Designing a Minibinder for Flagellar FliJ

The target is the flagellar protein FliJ from Planctomycetota: MLKFEWRLQKLLDLKLKQEQALRAELIAVTEQAVALRGQILMERTLLRQRLSEAERLPAVERMARQEFVLHYSQVTETAIRGMEQKLDQLEMVRRNKIQEILTVRKFRKGLEKLRARAQEEFELEQQRQDQKQTDDRNTIGYARRIMQPA

The starting design is a minibinder of 93 residues: MAVSEELFEDAIEQLNELYELAVELFPEIADDPEAIEEMKELRKKFLKKFRRFYRSAKKSGDISSEELMEEFFKISRGFARALTKVILRALEK

Folding the sequences together gives this model.
């Protein structure tokens, strides 16, 4: 009995590996985006704490602290804006990875359909050859009994 | 308003931004009402889960910023992954 060997099997295997690698990259970018969201959240919380602490100072200390708080606010808001821009970039990378996954998956599913058809054709041909061998054996056996009189 | 309550509300806003950005980046999904509804249900589910955590921790007394942030990372990661799964299925059609 012949084994089914498909000539495009290496290409299918390559597309499976490509899909797995892209999924791993998507997970990594997702983790980076979540981490960055947390950093933005912490920076906003720290800024509120600084402002609240400054409001509770005695009037004498509040004057000197006010210039520091304004500068800190400006620096922090600039940093948050930069992190938000990087977050937008990470989300675009996620979109691109999803599109890449869909393209590779579509190609792989097409290859799997072709393999299923080739396998079905191989199995039908094996059935036809097996039936022919059985028919030939029965014909040879019958002819042998007729030609060789008991 | 307490620091932990302000952090919690900001975290809720970040989760909503996750949802809104996913819809913005994948406008193709607008023509798939099943996918849109599934994304809305995911938003409701993960926000409810995070709110339950906050209410439970608040009843216990003090909630640290570290505890709140740890749960935020867990919820955000799960929500982002679940949204991605819905988007992949919808766009594959």
């Amino acid at each position: 009995m012949l084994k089914f060997e498909w000539r495009l099997q290496k290409l299918l295997d390559l597309k499976l590996k490509q899909e797995q690698a892209l999924r791993a990259e998507l997970i990594a970018v997702t983790e980076q985006a979540v981490a960055l969201r947390g950093q933005i959240l912490m920076e906003r919380t720290l800024l509120r704490q600084r402002l609240s602490e400054a409001e509770r100072l005695p009037a004498v200390e509040r004057m000197a602290r006010q210039e520091f708080v304004l500068h800190y606010s400006q620096v922090t808001e600039t940093a948050i804006r930069g992190m938000e821009q990087k977050l937008d970039q990470l989300e675009m990378v996620r979109r691109n990875k999803i599109q890449e996954i869909l393209t590779v998956r579509k190609f792989r599913k097409g290859l799997e359909k072709l393999r299923a058809r080739a396998q079905e054709e191989f199995e039908l041909e094996q059935q036809r050859q097996d039936q022919k061998q059985t028919d030939d054996r029965n014909t040879i056996g019958y002819a042998r009994r007729i030609m060789q009189p008991a | 308003m307490a620091v932990s309550e302000e952090l919690f509300e900001d975290a809720i806003e970040q989760l909503n931004e996750l949802y809104e950005l996913a819809v913005e980046l994948f406008p193709e999904i607008a023509d798939d009402p099943e996918a849109i509804e599934e994304m809305k249900e995911l938003r409701k589910k993960f926000l409810k889960k995070f709110r339950r955590f906050y209410r439970s921790a608040k009843k216990s007394g003090d909630i640290s910023s570290e505890e709140l942030m740890e749960e935020f990372f867990k919820i955000s990661r799960g929500f982002a992954r679940a949204l991605t799964k819905v988007i992949l299925r919808a766009l594959e059609k």

The site is a long helical surface, which the binder meets with its first and third helices. The target offers nonpolar patches around Val34, Leu41 and Met42 and around Leu26, Ile98 and Leu102, bordered by charged residues such as Glu31, Arg37, Arg48, Arg95 and Arg105. All structures and effects on binding here are computed with a model rather than measured. Each mutant is made from, and compared with, the best design so far, called the incumbent.

Q: What happens with F26L/E92L, which puts a leucine in each of these binder helices?

A: The calculation sees about the same result, so the starting design stays. Binder Phe26 lies against target Arg95 and Ile98, whereas Leu26 has no steady partner. Binder Leu92 gives up the glutamate's salt bridges to target Arg105 and Lys109. The pose shifts, and new contacts, including binder Leu25 with target Ile98, may offset the losses.

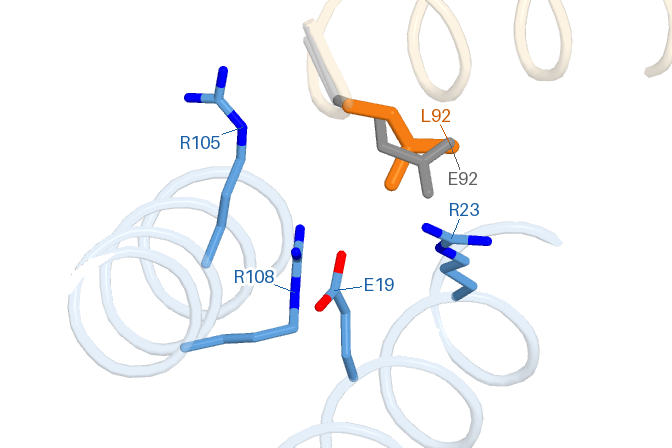
E92L is shown in the new pose, with the old side chain gray, the new one orange, and target Glu19, Arg23, Arg105 and Arg108 blue. Dashes in these pictures mark polar contacts in a single prediction; the text follows the consensus of the predictions, so the two can differ.

Q: How does L7I, an exchange of isomers in the first helix, compare?

A: It underperforms in silico. Binder Leu7 reaches both Leu41 and Thr45 of the target, but Ile7 reaches only Thr45. Isoleucine branches closer to the backbone, which probably puts the same bulk where Leu41 cannot use it.

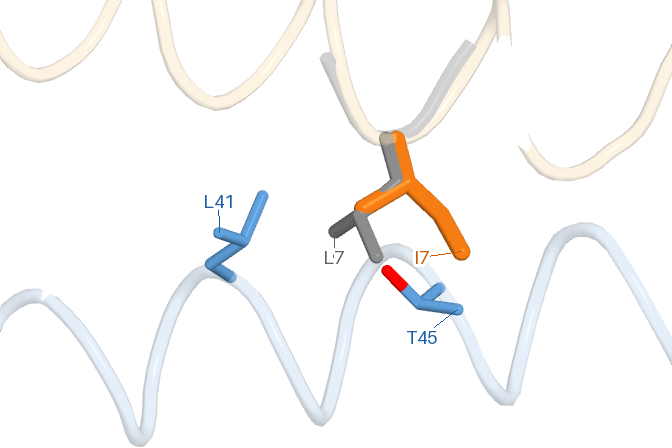
L7I is shown with target Leu41 and Thr45.

Q: What if F72M/F73K replaces two neighboring rings in the third helix?

A: The modelled interface deteriorates. Binder Phe72 covers target Arg37 and Leu41, and Phe73 covers Val34, Ala35 and Gly38. The mutant cannot be placed reliably, so its contacts are unknown. A charged lysine seems ill suited to this nonpolar patch, but either replacement could be responsible.

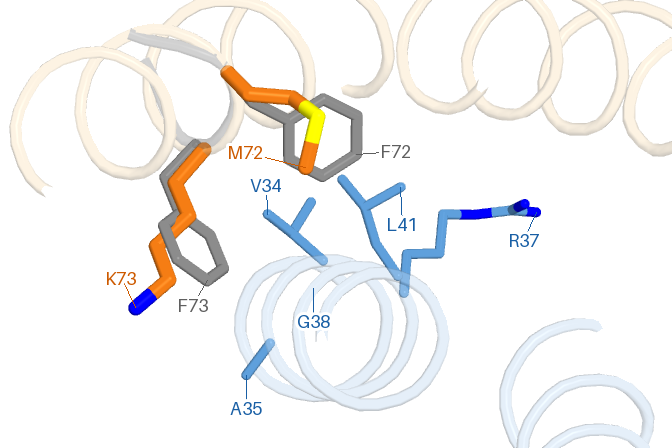
F72M/F73K is laid onto the earlier pose beside target Val34, Ala35, Arg37, Gly38 and Leu41.

Q: And S65I/F73L, along the same helix?

A: This mutant is favored by the calculation and becomes the incumbent. Binder Ser65 has no lasting contact, while Ile65 finds target Met42. Binder Leu73 keeps target Val34 but lets go of Ala35 and Gly38. The added nonpolar contact may explain the gain, though the replacements are not tested separately. Position 73 evidently can do without a ring.

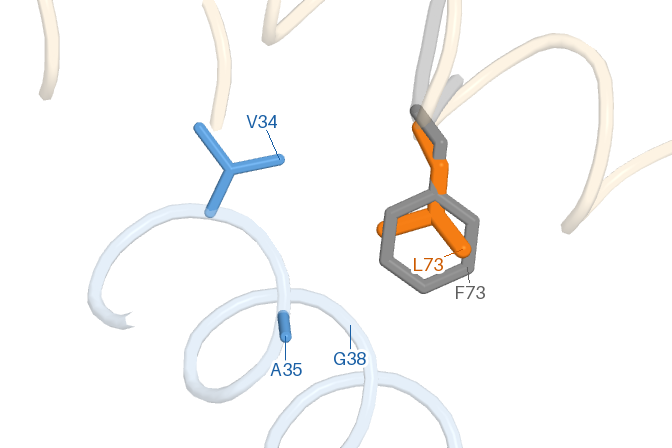
F73L is shown with target Val34, Ala35 and Gly38.

Q: What does R81Y/L88E do, farther along the third helix?

A: It is expected to reduce affinity greatly. In the incumbent, binder Arg81 forms a salt bridge with target Glu31, and binder Leu88 nestles among target Ile98, Ile101 and Leu102. The mutant has no dependable pose. Removing a charge pair and bringing a carboxylate to a greasy patch could both be costly.

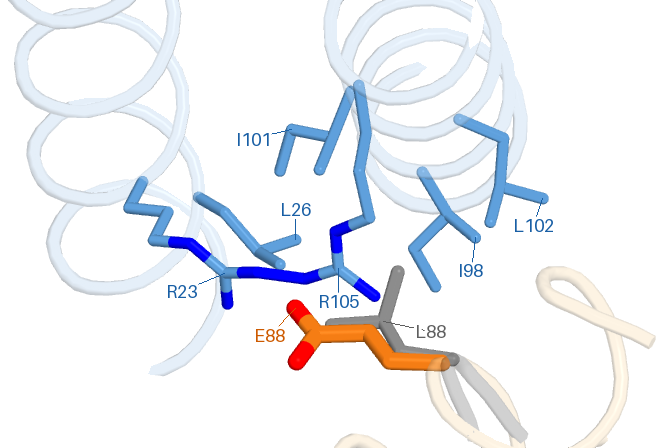
L88E is laid onto the earlier pose near target Leu26, Ile98, Ile101 and Leu102.

Q: How does E92L fare as a single replacement?

A: The calculation disfavors it. Binder Leu92 still touches target Arg105 but cannot form the glutamate's salt bridges to Arg105 and Lys109. The pose shifts, and binder Leu88 loses target Leu102. An acid seems to suit this basic region, and in F26L/E92L its loss may be masked by the other replacement or the different background.

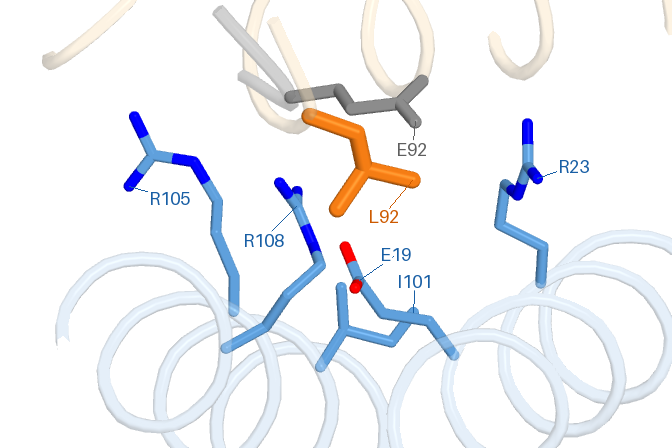
E92L is shown in the new pose with target Glu19, Arg23, Ile101, Arg105 and Arg108.

Q: What about A11S, which adds a hydroxyl to the first helix?

A: This replacement is expected to hurt. Alanine and serine both merely graze target Leu41, so the local contacts do not explain why. Elsewhere, binder Glu17 loses a salt bridge to target Arg37 and binder Leu88 loses target Leu102, suggesting an indirect effect.

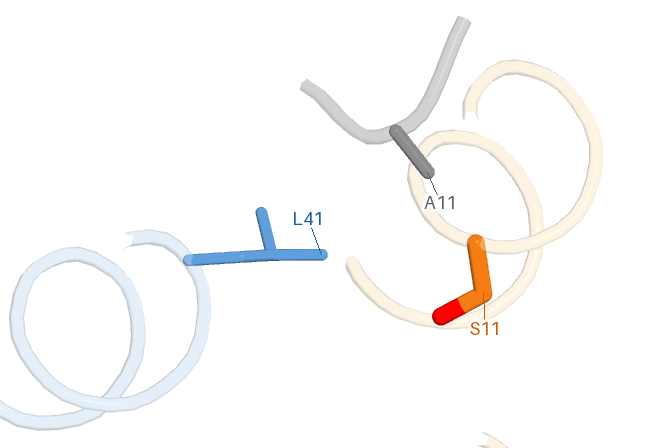
A11S is shown beside target Leu41.

Q: How does the third helix take F72L/E92N?

A: The modelled interface deteriorates sharply. Binder Phe72 rests on target Gly38 and Leu41 in the incumbent, and binder Glu92 pairs with target Arg105 and Lys109. No trustworthy pose emerges for the mutant. Leucine offers less surface and asparagine no charge, so two separate regions may be weakened at once.

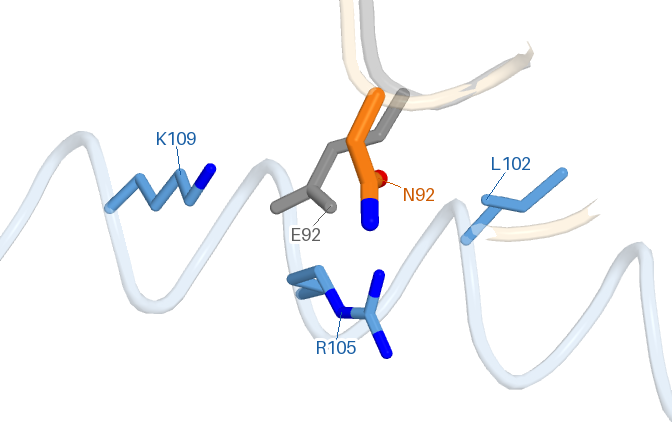
E92N is laid onto the earlier pose near target Leu102, Arg105 and Lys109.

Q: And F72I/E92L, at the same positions?

A: It too underperforms in silico by a wide margin. The same ring and acid are gone, and again the binder's placement is uncertain. E92L alone costs less on this incumbent, which suggests that isoleucine is a poor substitute for binder Phe72 over target Gly38 and Leu41.

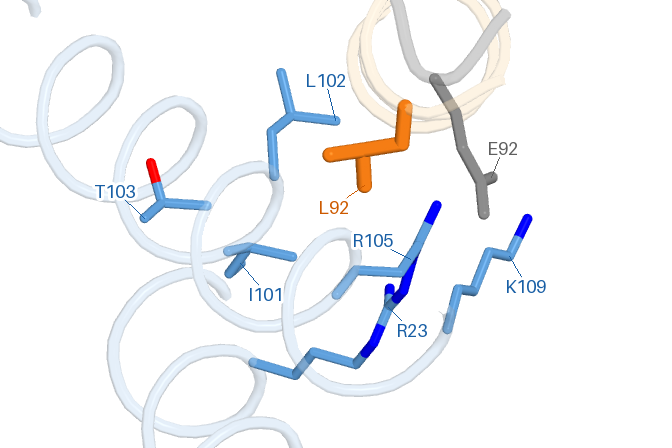
E92L is laid onto the earlier pose near target Arg23, Leu102, Arg105 and Lys109.

Q: What follows from D10R/S76T, a charge reversal in the first helix and an added methyl in the third?

A: The pair is expected to reduce affinity. Binder Asp10 forms a salt bridge with target Arg48, whereas Arg10 lies against target Leu41, and the binder adopts a different pose. Binder position 76 touches target Val34 either way. Losing the charge pair is a plausible cause, though the threonine may contribute.

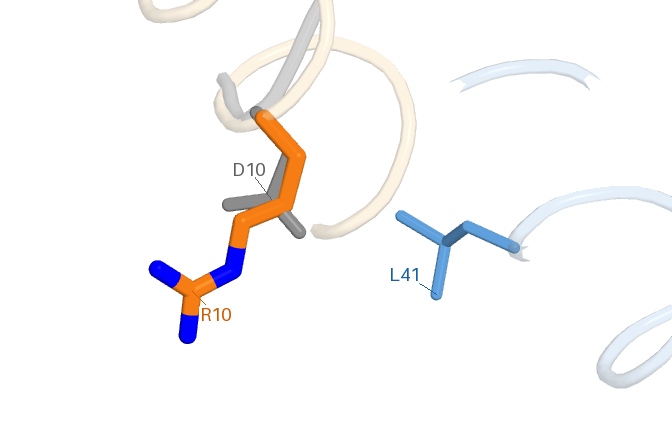
D10R is shown in the new pose beside target Leu41.

Q: What does E28Q do by turning an acid in the first helix into an amide?

A: The modelled interface improves greatly, and this mutant is the new incumbent. Binder Glu28's salt bridge with target Arg95 gives way to a hydrogen bond from Gln28 to target Gln99. The pose shifts, bringing binder Ile29 onto target Ile98, Met69 onto Met42, and Leu88 onto Arg23, while binder Leu25 and Phe26 lose interactions with target Arg95. The gain may come more from this resettling than from the hydrogen bond itself.

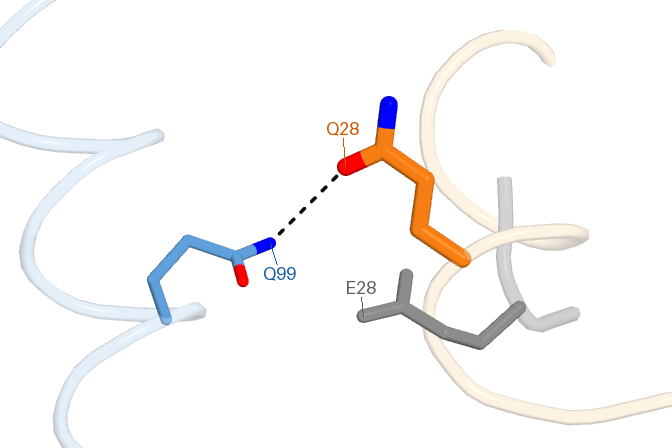
E28Q is shown in the new pose with target Gln99.

Q: How does S76G/L91I, in the middle and near the end of the third helix, compare?

A: It outperforms the incumbent in silico and takes its place. Locally, little changes: binder position 76 still only brushes target Val34, and Ile91 keeps the leucine's contacts with target Ile101 and Leu102 and its backbone hydrogen bond to Arg105. Elsewhere, binder Gln14, Leu18 and Ile65 gain target Leu41, Val34 and Met42, respectively, hinting at a closer fit that neither replacement can claim alone. Binder Gln28 loses its bond to target Gln99, so that bond appears dispensable.

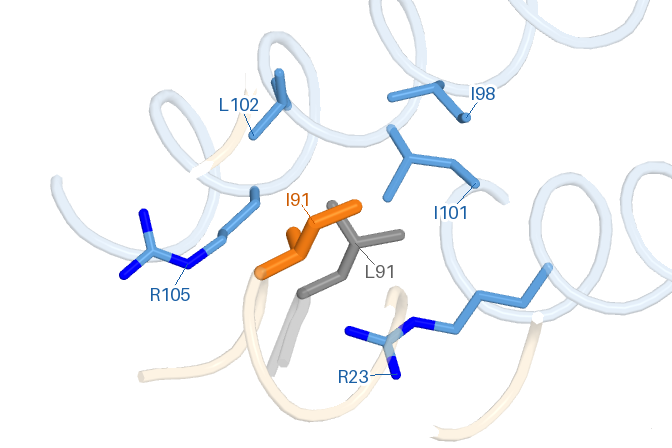
L91I is shown with target Arg23, Ile98, Ile101, Leu102 and Arg105.

Q: What about A22G/L25N in the first helix?

A: This mutant is disfavored by the calculation. Binder Leu25 leans on target Arg95 and Ile98, while Asn25 keeps only Arg95, adding a hydrogen bond to it. Binder Gly22 loses the alanine's faint contact with target Arg94, and binder Glu24 loses its salt bridge to Arg95. Reduced nonpolar surface may be to blame, and both new residues are also poorer helix formers.

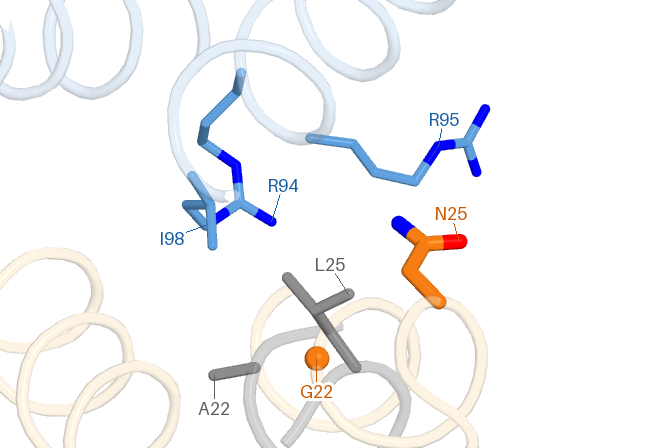
A22G/L25N is shown with target Arg94, Arg95 and Ile98.

Q: What happens when L18I/L88F replaces a leucine in each contacting helix?

A: Predicted affinity is about unchanged, and the incumbent stays. Binder Ile18 keeps target Arg37 but loses Val34. Binder Phe88 keeps target Arg23 and Leu26 and adds Ile27, which binder Thr84 gives up. The replacements could be individually neutral or could cancel.

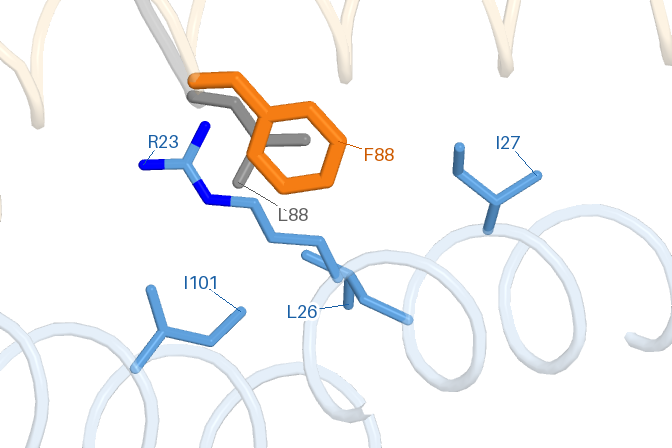
L88F is shown with target Arg23, Leu26, Ile27 and Ile101.

Q: And Q14E/M69L, in the first and third helices?

A: The calculation has no clear preference, so neither is kept. Binder Glu14 turns the glutamine's hydrogen bond with target Arg37 into a salt bridge, but binder Glu17 loses its own bridge to that arginine. Binder Leu69 retains target Leu41 and Met42 without the methionine's reach to Gly38. One acid may simply be standing in for another.

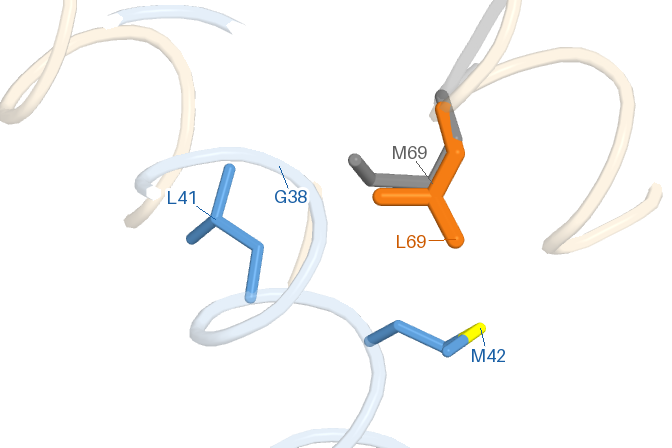
M69L is shown with target Gly38, Leu41 and Met42.

Q: What does L88F do by itself?

A: It runs about level with the incumbent in silico and is not carried forward. Again the ring gains target Ile27 as binder Thr84 loses it, apparently an even trade. This suggests that L18I is also close to neutral in the earlier pair.

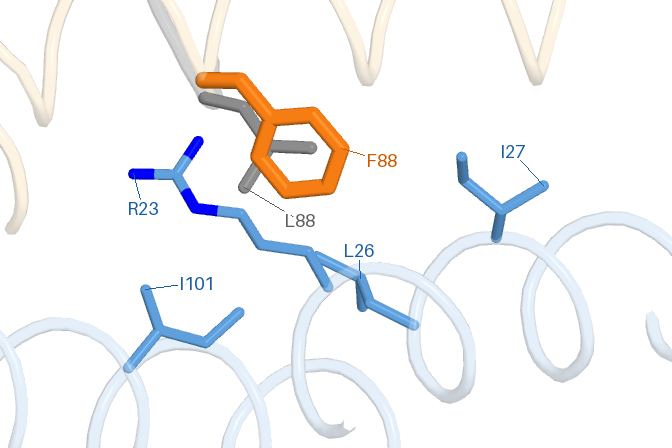
L88F alone is shown with target Arg23, Leu26, Ile27 and Ile101.

Q: How does E24I/F72L, with one replacement in each contacting helix, fare?

A: It is expected to hurt severely. The incumbent's Glu24 forms a salt bridge with target Arg95, and its Phe72 spans target Arg37, Gly38 and Leu41. The model cannot settle on a pose for the mutant. That happens whenever Phe72 is replaced, perhaps because a broad ring best fills the space over a glycine, although a second replacement is always present.

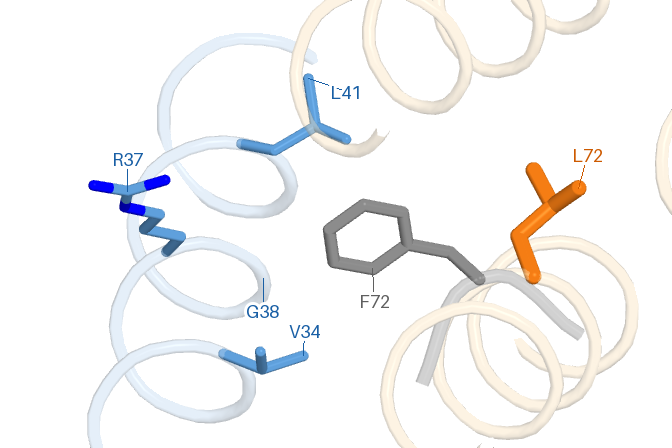
F72L is laid onto the earlier pose near target Val34, Arg37, Gly38 and Leu41.

Q: What if I65V/R77S shortens two side chains in the third helix?

A: The modelled interface holds about steady, and the incumbent remains. Binder Val65 meets target Met42 and Thr45 just as isoleucine does. Binder Arg77 lies along target Glu31 and Val34, whereas Ser77 only skims Val34, so the arginine's contacts seem to add little.

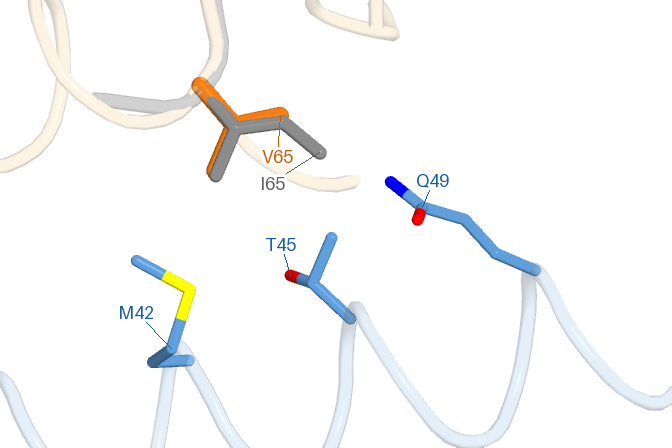
I65V is shown with target Met42, Thr45 and Gln49.

The best design overall carries E28Q/S65I/F73L/S76G/L91I. It far outperforms the start in silico, and its interface is confidently predicted.

Its sequence is: MAVSEELFEDAIEQLNELYELAVELFPQIADDPEAIEEMKELRKKFLKKFRRFYRSAKKSGDISIEELMEEFLKIGRGFARALTKVILRAIEK

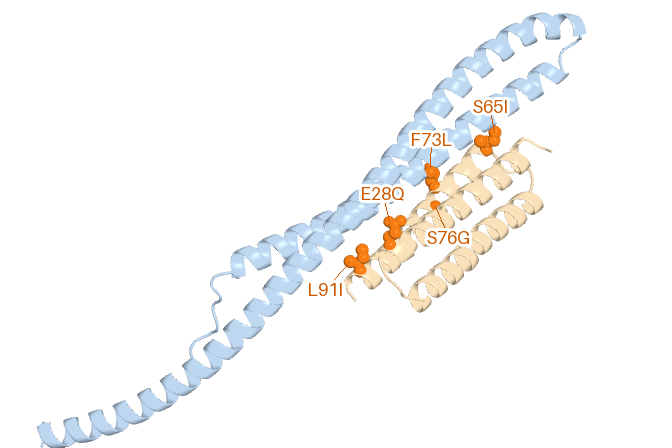
The final complex is shown with the target pale blue, the binder pale orange, and the side chains that differ from the start as orange spheres.

For this target, the predictions favor a nonpolar stripe on the binder's third helix. Phe72 appears central, with Ile65, Met69 and Leu73 helping to cover the target from Val34 to Thr45. Farther along, binder position 88 accepts leucine or phenylalanine against target Arg23 and Leu26, and Ile91 meets target Ile101 and Leu102. On the first helix, the calculation prefers leucine to isoleucine at position 7, while Leu25 and Ile29 cover target Ile98.

Around this core, the predictions mostly favor complementary charges. Binder Asp10 faces target Arg48, Glu17 faces Arg37, Glu24 faces Arg95, Arg81 faces Glu31, and Glu92 ends up among Arg23, Arg108 and Lys109. Binder position 28 is the exception, where neutral glutamine is strongly favored over an acid that forms a salt bridge, apparently because the whole binder then sits differently.

The predictions argue against leucine at binder position 92 and serine at 11. On the less direct evidence of paired replacements, they also argue against removing the ring at 72, putting a charge at 73 or 88, reversing the charge at 10, or bringing glycine and asparagine to 22 and 25.